The target was a DinI family protein from Aeromonas, possibly one domain of a longer chain. DinI proteins are best known for modulating RecA during the bacterial response to DNA damage.

Target sequence: MDIQQQERQIMILRIIIDKKQKLPNGTTEALQKEAARRLLTRWPELAIDVIRGQRNDVEVKRTTAEERDAILEVVQEVWEDPDSWMPAT

The binder was a nanobody of 126 residues, numbered here sequentially along the chain rather than by an antibody scheme.

Starting binder sequence: QVQLQESGGGLVQAGGSLRLSCAASGSTDSIIAMGWYRQAPGKEREFVAGIGDLGITGYADSVKGRFTISRDNAKNTVYLQMNSLKPEDTAVYYCAVAVGGSFRTFKSSPSAVSYWGQGTQVTVSS

Folding the sequences together gives this model.
């Protein structure tokens, strides 16, 4: 078994939040936890990463098209309901 | 206030391609979604394609696989690549922008759109 190939087989969701967007401390950690709460029951092997970067973006890797669409719908729902997960300022 | 500059459109034979663009200027920091609706004669305006502020895209079932929405790095301009065009795609295409609300409602209701473009005629002949 090729260890590098096994590591590359992991399903990945990466959410990138623009560094310039002002957000409460702890927001990336809270977003990761809420996404995990919503997604890991159905996709327990999904690796979820939330980082700050140059622009808002979402990457989904090593999924089927149907899985990608379903994951992204949940990400959009979480992002649009910050009262349920985002830290208080 | 947001101002929209649309371009593209025209007459094309079935199977052909067109590319629309829409550039937003003014108070663009509040934009949560951009995309296109279309309206054929005698029909209601319907969602075609959109992109949210996280970069997630959505498409009407009738255009999935044929149309692709994208945006530039500045996030102020969106493009609609329309391939494999059919006569049923004939309509006026309106750039649509939402400031506030949600991408879900932007995709489902014209009333969630905050700013409309002037509209661009796309005509697909047999």
């Amino acid at each position: 078994m090729d260890i590098q190939q096994q590591e590359r087989q992991i399903m990945i969701l990466r959410i990138i939040i623009d560094k310039k967007q002002k957000l409460p401390n702890g927001t990336t950690e809270a977003l990761q936890k809420e996404a995990a709460r919503r997604l890991l029951t159905r996709w327990p092997e999904l690796a979820i990463d939330v980082i700050r970067g140059q622009r808002n973006d979402v990457e989904v890797k090593r999924t089927t098209a149907e899985e990608r669409d379903a994951i992204l719908e949940v990400v959009q729902e979480v992002w649009e309901d910050p009262d349920s997960w985002m830290p208080a300022t | 206030q947001v101002q929209l500059q649309e371009s593209g459109g025209g007459l094309v034979q079935a199977g052909g391609s067109l590319r629309l663009s829409c550039a937003a200027s003014g108070s663009t920091d509040s934009i949560i979604a951009m995309g296109w609706y279309r309206q054929a004669p005698g029909k209601e305006r319907e969602f075609v394609a959109g992109i949210g502020d996280l970069g997630i895209t959505g498409y009407a079932d009738s255009v999935k696989g044929r149309f692709t929405i994208s945006r530039d790095n500045a996030k102020n301009t969106v493009y609609l690549q329309m391939n494999s065009l059919k006569p049923e795609d004939t309509a006026v295409y309106y750039c649509a922008v939402a400031v506030g609300g949600s991408f879900r409602t932007f995709k489902s209701s014209p009333s969630a759109v905050s700013y409309w473009g002037q509209g661009t005629q796309v005509t697909v002949s047999s």

Every structure and every binding effect described here was computed, and none was measured. In the starting model, the second and third binding loops (CDR2 and CDR3) lay against a helix of the target and a neighboring strand and loop. From CDR2, Leu54 packed on target Asn56, Val58 and Trp79, while Ile56 covered Val58, Leu72, Val75 and Gln76. Asp53 hydrogen-bonded to Asn56 through its backbone and also to Trp79. The side chain of framework Arg71 reached the backbone of Asn56. From CDR3, Ser102 and Phe103 met the helix near Glu80 and Gln76, and Arg104 formed a salt bridge with Glu77. Each variant below was compared with the current lead, which at first was this starting design.

The first variant, D53Y/R104A, changed both loops, replacing Asp53 with its two hydrogen-bonding partners and Arg104 with its salt bridge to Glu77. As far as binding the target goes, the pair was predicted to be strongly detrimental, and the lead stayed as it was. The model offered no trustworthy placement for either new residue. Alanine cannot carry the charge that paired with Glu77, which may have contributed, but the two effects cannot be separated.

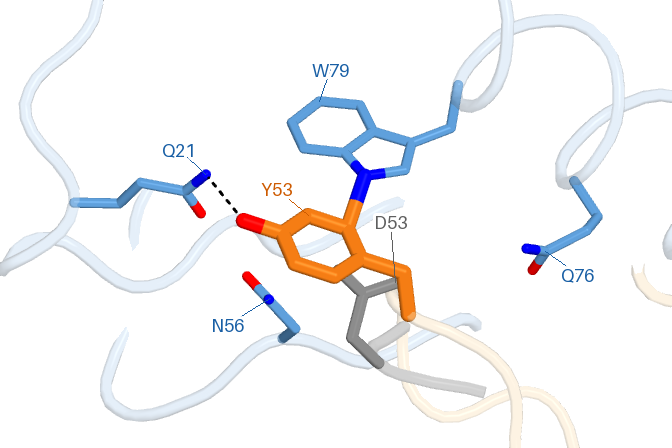
D53Y in CDR2, with the old side chain in gray, the new one in orange and target residues Gln21, Asn56, Gln76 and Trp79 in blue. Throughout, dashed lines are the polar contacts of just the one model drawn; the description keeps to bonds found in a majority of the models.

The next variant was F103Y. Phe103 packed on target Gln76 and its backbone hydrogen-bonded to Glu80. With this mutation applied, binding was predicted to go up, and F103Y was carried forward in the new lead. Tyr103 kept both contacts, while nearby Arg104 now packed on Glu80 and Ser102 largely let go of it. The added hydroxyl perhaps suited these polar surroundings better than a bare ring.

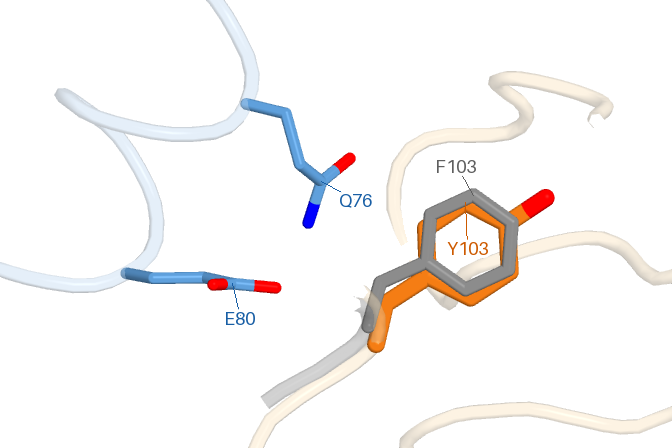
F103Y in CDR3, beside target residues Gln76 and Glu80.

L54F/Y103F followed. Leu54 packed on Asn56, Val58 and Trp79 and shared a backbone-to-backbone hydrogen bond with Asp57; Tyr103 had the contacts just described. Together, the two changes were predicted to decrease affinity for the target by a large margin, so the lead was kept. Phe54 touched more of the target, adding Ile15, but the binder shifted, and Asp53 and Ile56 lost contacts. The larger ring may have forced that shift, though Y103F could have contributed.

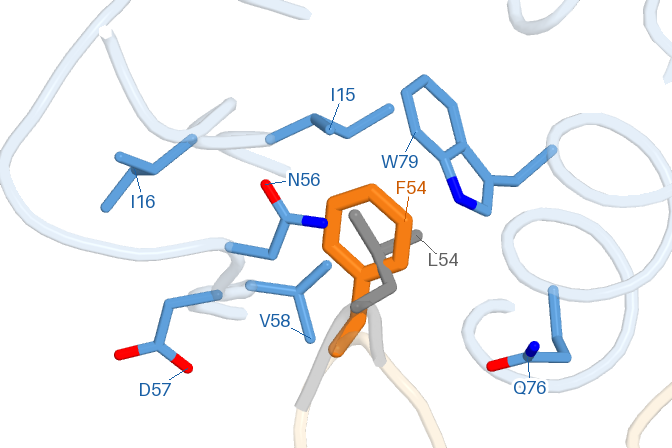
L54F in CDR2, among target residues Ile15, Asn56, Asp57, Val58 and Trp79.

The variant S102Y/R104E came next. Ser102 made only marginal contact with Glu80, whereas Arg104 was busy: it formed a salt bridge with Glu73, packed on Gln76, Glu77 and Glu80, and hydrogen-bonded to Glu80 through its backbone. As far as binding goes, the combination was expected to be severely detrimental, and it was dropped. Neither new side chain could be positioned reliably. Placing a glutamate among target glutamates probably invited repulsion, although the share due to S102Y is unknown.

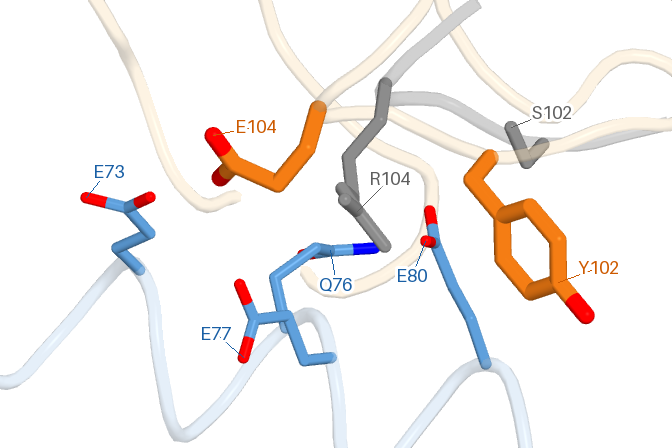
S102Y and R104E in CDR3, facing target residues Glu73, Gln76, Glu77 and Glu80.

L54K then tested a charged chain in place of Leu54, which still packed on Asn56, Val58 and Trp79. If it were applied to the binder, binding was predicted to go down sharply, and the lead did not change. No dependable position emerged for Lys54. A likely reason is that its charge was poorly served beside the nonpolar surfaces of Val58 and Trp79.

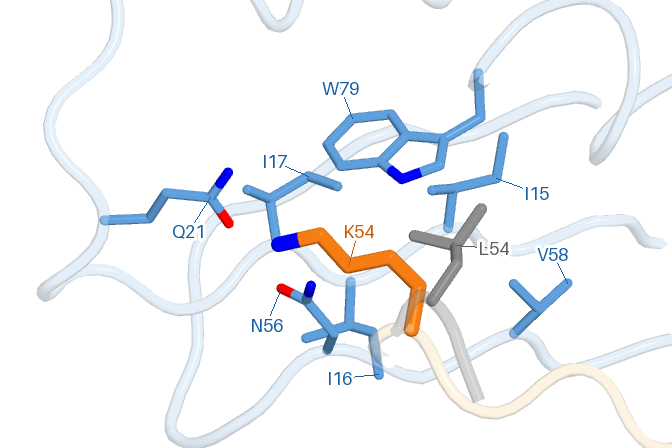
L54K laid onto the earlier design's pose, near target residues Asn56, Val58 and Trp79.

I56V was a smaller step, trimming a side chain that packed on Val58, Leu72, Val75 and Gln76. Within the binder, this change was predicted to decrease affinity for the target, by a clear but not drastic amount, and the lead stood. Val56 held on to Val58 alone. Arg104 gained a salt bridge with Glu77 but stopped packing on Glu80. Valine, one carbon shorter, probably filled the greasy patch less well.

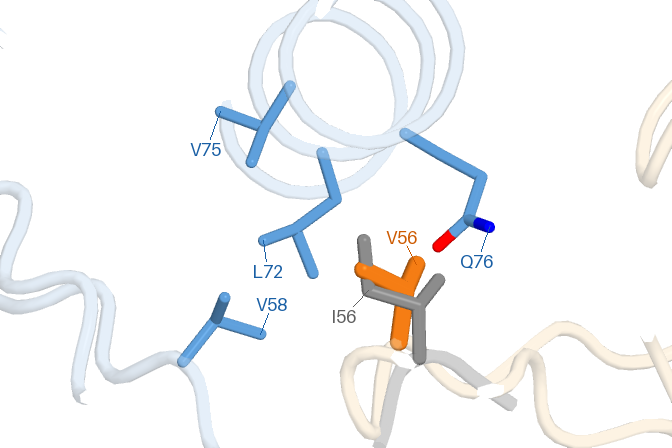
I56V in CDR2, against target residues Val58, Leu72, Val75 and Gln76.

L54Y/S102Y placed a tyrosine in each loop, replacing Leu54, with its packing on Asn56, Val58 and Trp79, and Ser102, which only grazed Glu80. As far as binding the target goes, the pair was modelled as strongly detrimental and was not adopted. Neither tyrosine settled into a credible position. Added bulk is one plausible cause, but this variant alone could not show which site mattered more.

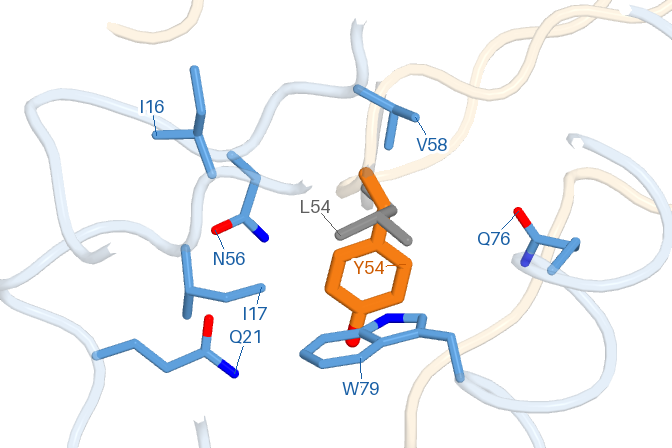
L54Y laid onto the earlier design's pose, near target residues Asn56, Val58, Gln76 and Trp79.

S102P/Y103D altered neighboring positions in CDR3. Ser102 had little contact to lose; Tyr103 packed on Gln76 and hydrogen-bonded to Glu80 through its backbone. With both mutations in place, binding was predicted to fall steeply, and the lead remained. The modelled positions of both residues were unreliable. An aspartate so near Glu80 would probably be repelled, but the proline may have done harm as well.

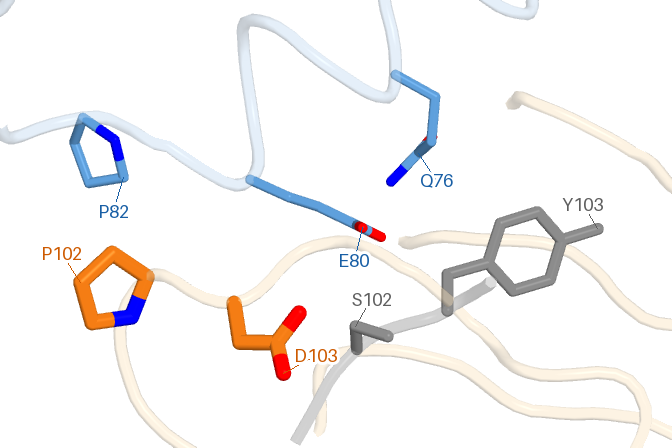
S102P and Y103D laid onto the earlier design's pose, near target residues Gln76, Glu80 and Pro82.

D53S/Y103H again touched both loops. Asp53 hydrogen-bonded to Asn56 through its backbone and to Trp79, and Tyr103 was placed as before. Within the binder, the paired change was predicted to increase affinity for the target, and both mutations entered the new lead. Ser53 preserved both hydrogen bonds, while His103 only brushed Asp81. The binder shifted: Ile32 now packed on Glu80, Leu54 on Ile15 and Thr105 on Glu77, while Arg104 lost its contacts with Glu80. Exchanging an acid for a neutral serine may have eased repulsion from this acidic target, but the credit cannot be divided.

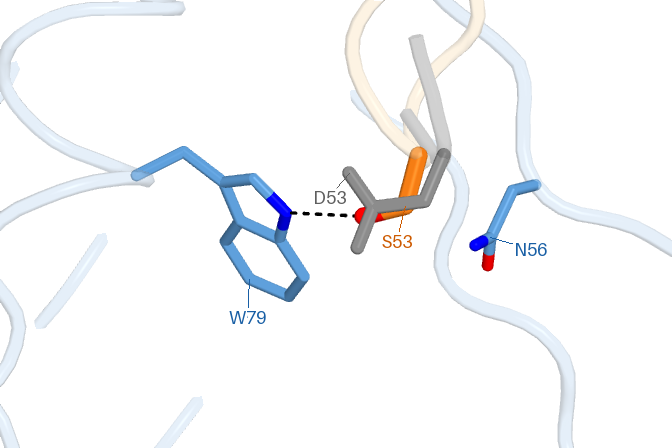
D53S in CDR2, beside target residues Asn56 and Trp79.

L54Y was then tried by itself. In this lead, Leu54 packed on Ile15, Asn56, Val58 and Trp79. As far as binding goes, the mutation was predicted to be highly detrimental, and leucine was retained. Yet Tyr54 kept all those contacts and added Asp57, and Ile32 gained a backbone hydrogen bond to Gln76. The contacts therefore do not explain the loss; a bulky ring may simply have fitted at some cost.

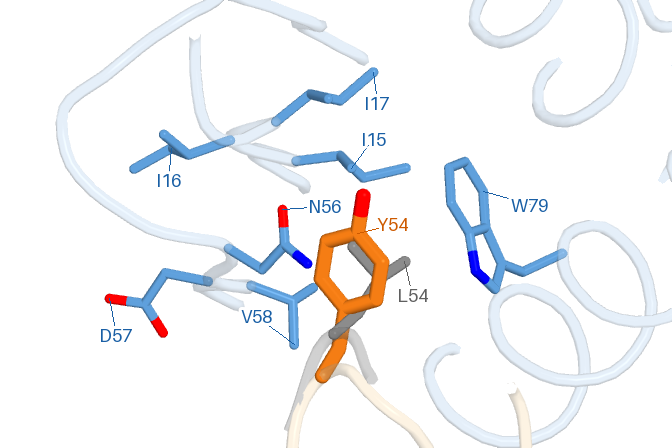
L54Y in CDR2, among target residues Ile15, Asn56, Asp57, Val58 and Trp79.

A33P/S53R joined a CDR1 change to one in CDR2. Ala33 sat at the fringe of Gln76 and Glu80, and Ser53 held its hydrogen bonds to Asn56 and Trp79. If both were applied, binding was expected to drop greatly, and the lead was unchanged. Neither residue was placed with confidence. Arginine is far larger than serine and may not have fitted, but the proline could equally have been at fault.

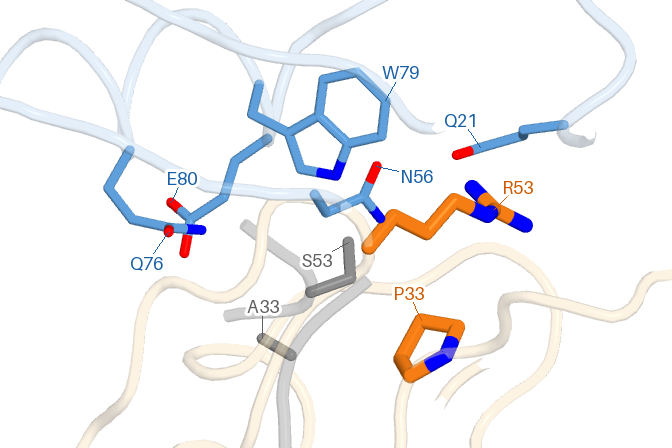
A33P and S53R, near target residues Gln21, Asn56, Gln76, Trp79 and Glu80.

G52D gave a side chain to Gly52, which had scarcely met Gln76. Within the binder, this change was predicted to decrease affinity for the target severely, and glycine stayed. Asp52 packed on Trp79 and Glu80, and the binder shifted. Its negative charge lay close to that of Glu80, a likely source of repulsion.

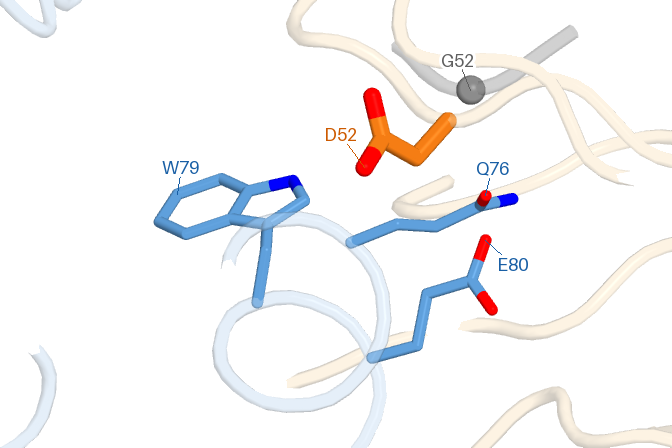
G52D in CDR2, facing target residues Gln76, Trp79 and Glu80.

G100F placed a large ring in CDR3 where Gly100 had barely met Glu80. As far as binding the target goes, it was predicted to be strongly detrimental and was set aside. Phe100 did pack on Trp79, and His103 gained a hydrogen bond to Asp83, but Thr105 lost its packing on Glu77. The ring's size may have disturbed the loop, at a cost the new contacts did not repay.

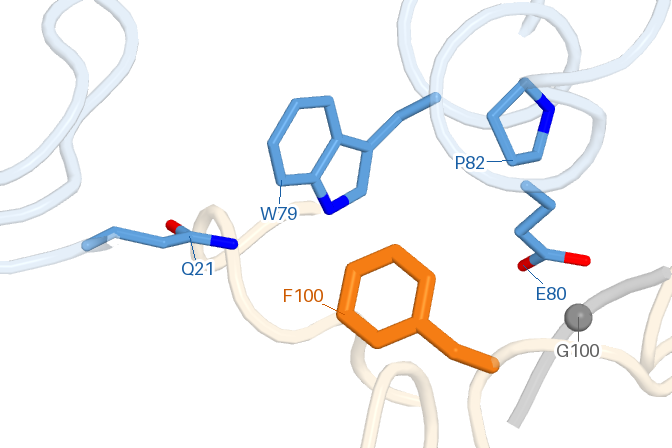
G100F in CDR3, near target residues Gln21, Trp79, Glu80 and Pro82.

L54N replaced Leu54, and its packing on Ile15, Asn56, Val58 and Trp79, with a smaller polar residue. With this mutation, binding was predicted to go down by a wide margin, and the lead held. Asn54 had no reliable modelled position. Its polar side chain was probably a poor substitute for leucine beside Ile15 and Val58.

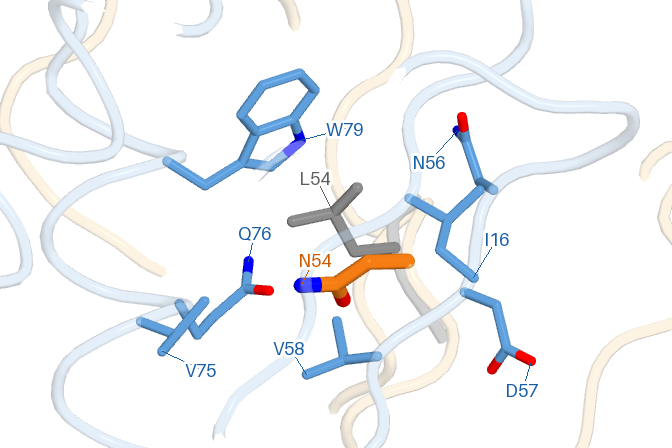
L54N laid onto the earlier design's pose, near target residues Asn56, Asp57, Val58 and Trp79.

T105A shortened Thr105, which packed on Glu77. Within the binder, this change was predicted to decrease affinity for the target, plainly though not drastically, so threonine was kept. Ala105 made only faint contact with Glu80. The smaller side chain probably left too little to cover Glu77.

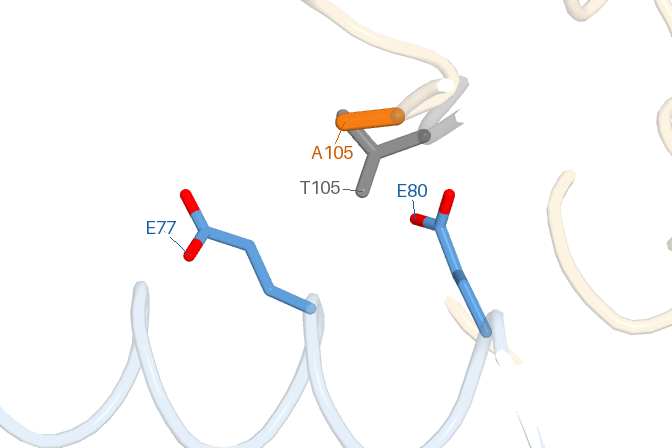
T105A in CDR3, beside target residues Glu77 and Glu80.

G52F/S53T changed two adjacent CDR2 residues: Gly52, almost free of contacts, and Ser53, hydrogen-bonded to Asn56 and Trp79. As far as binding goes, the pair was predicted to be greatly detrimental, and neither mutation was kept. Phe52 packed on Gln76 and Thr53 on Trp79, but both of Ser53's hydrogen bonds were gone. The bulk of Phe52 may have pushed the loop out of place, though S53T was not tested separately.

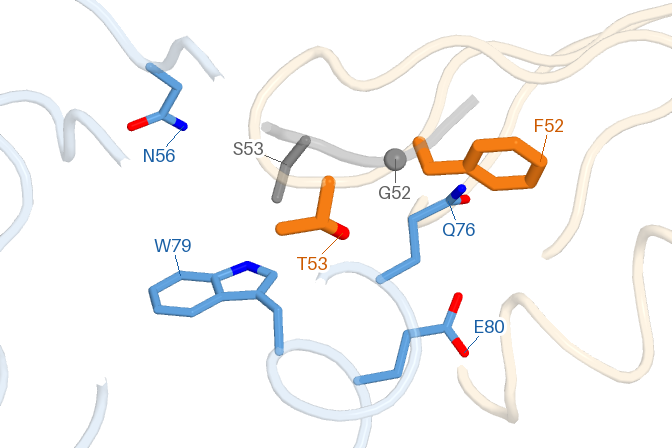
G52F and S53T in CDR2, near target residues Asn56, Gln76, Trp79 and Glu80.

S53W isolated position 53, where Ser53 made those same two hydrogen bonds. If it were applied, binding was predicted to go down heavily, and serine remained. Trp53 packed on Gln21, Asn56 and Trp79 and hydrogen-bonded to Gln21, but the original two hydrogen bonds disappeared. The large ring system was probably too big to sit where serine had.

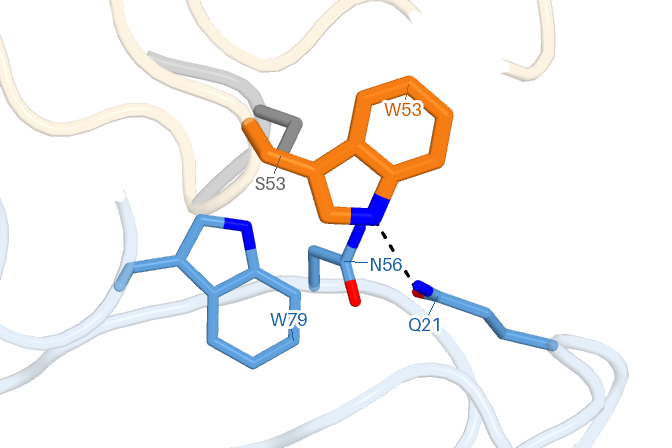
S53W in CDR2, among target residues Gln21, Asn56 and Trp79.

G52V put a modest, uncharged side chain at Gly52, which hardly touched Gln76. Within the binder, this change was predicted to decrease affinity for the target, clearly but less than the largest losses, and the lead was not replaced. Val52 packed on Gln76, Trp79 and Glu80, so contact alone does not account for the result. Even this much bulk may have been unwelcome in so tight a spot.

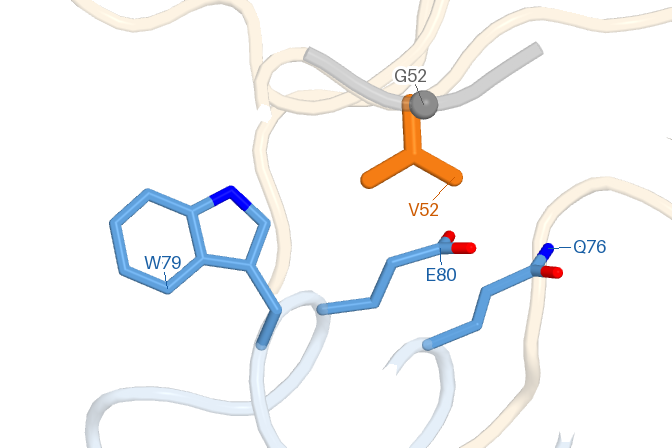
G52V in CDR2, against target residues Gln76, Trp79 and Glu80.

The best design overall was therefore the starting nanobody with D53S and F103H, the histidine having arrived by way of tyrosine. It was predicted to bind far better than the start.

Final binder sequence: QVQLQESGGGLVQAGGSLRLSCAASGSTDSIIAMGWYRQAPGKEREFVAGIGSLGITGYADSVKGRFTISRDNAKNTVYLQMNSLKPEDTAVYYCAVAVGGSHRTFKSSPSAVSYWGQGTQVTVSS

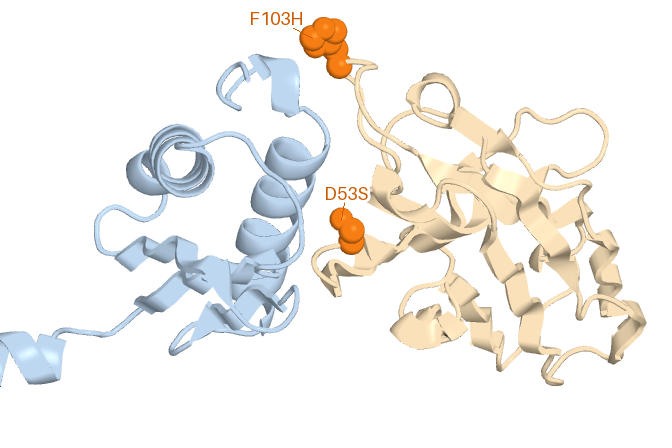
The whole final complex, with the target in pale blue, the binder in pale orange and the side chains that differ from the start as orange spheres.

For this target, the predictions favor a compact, nonpolar CDR2 against Ile15, Val58, Leu72, Val75 and Trp79. Leucine at 54 was the firmest requirement: tyrosine, lysine and asparagine each failed alone, and phenylalanine failed in company. Isoleucine at 56 was preferred to valine. Position 53 favored a small residue that keeps its hydrogen bonds to Asn56 and Trp79; serine served well, though it arrived with Y103H, and tryptophan was clearly too much. Glycine was best left at 52 and 100, where every added side chain tested was predicted to hurt, even when it gained contacts.

In CDR3, threonine at 105 was worth keeping for its cover of Glu77. Position 103 tolerated change: tyrosine improved on phenylalanine, and histidine was accepted alongside D53S. The helix is rich in acids, notably Glu73, Glu77 and Glu80, so new negative charge facing it is best avoided. G52D showed this most directly, while the acidic changes at 103 and 104 agreed but came with other mutations. For the same reason, arginine at 104 seems prudent to keep, though its value was never isolated, and changes at 33 and 102 also remain unresolved.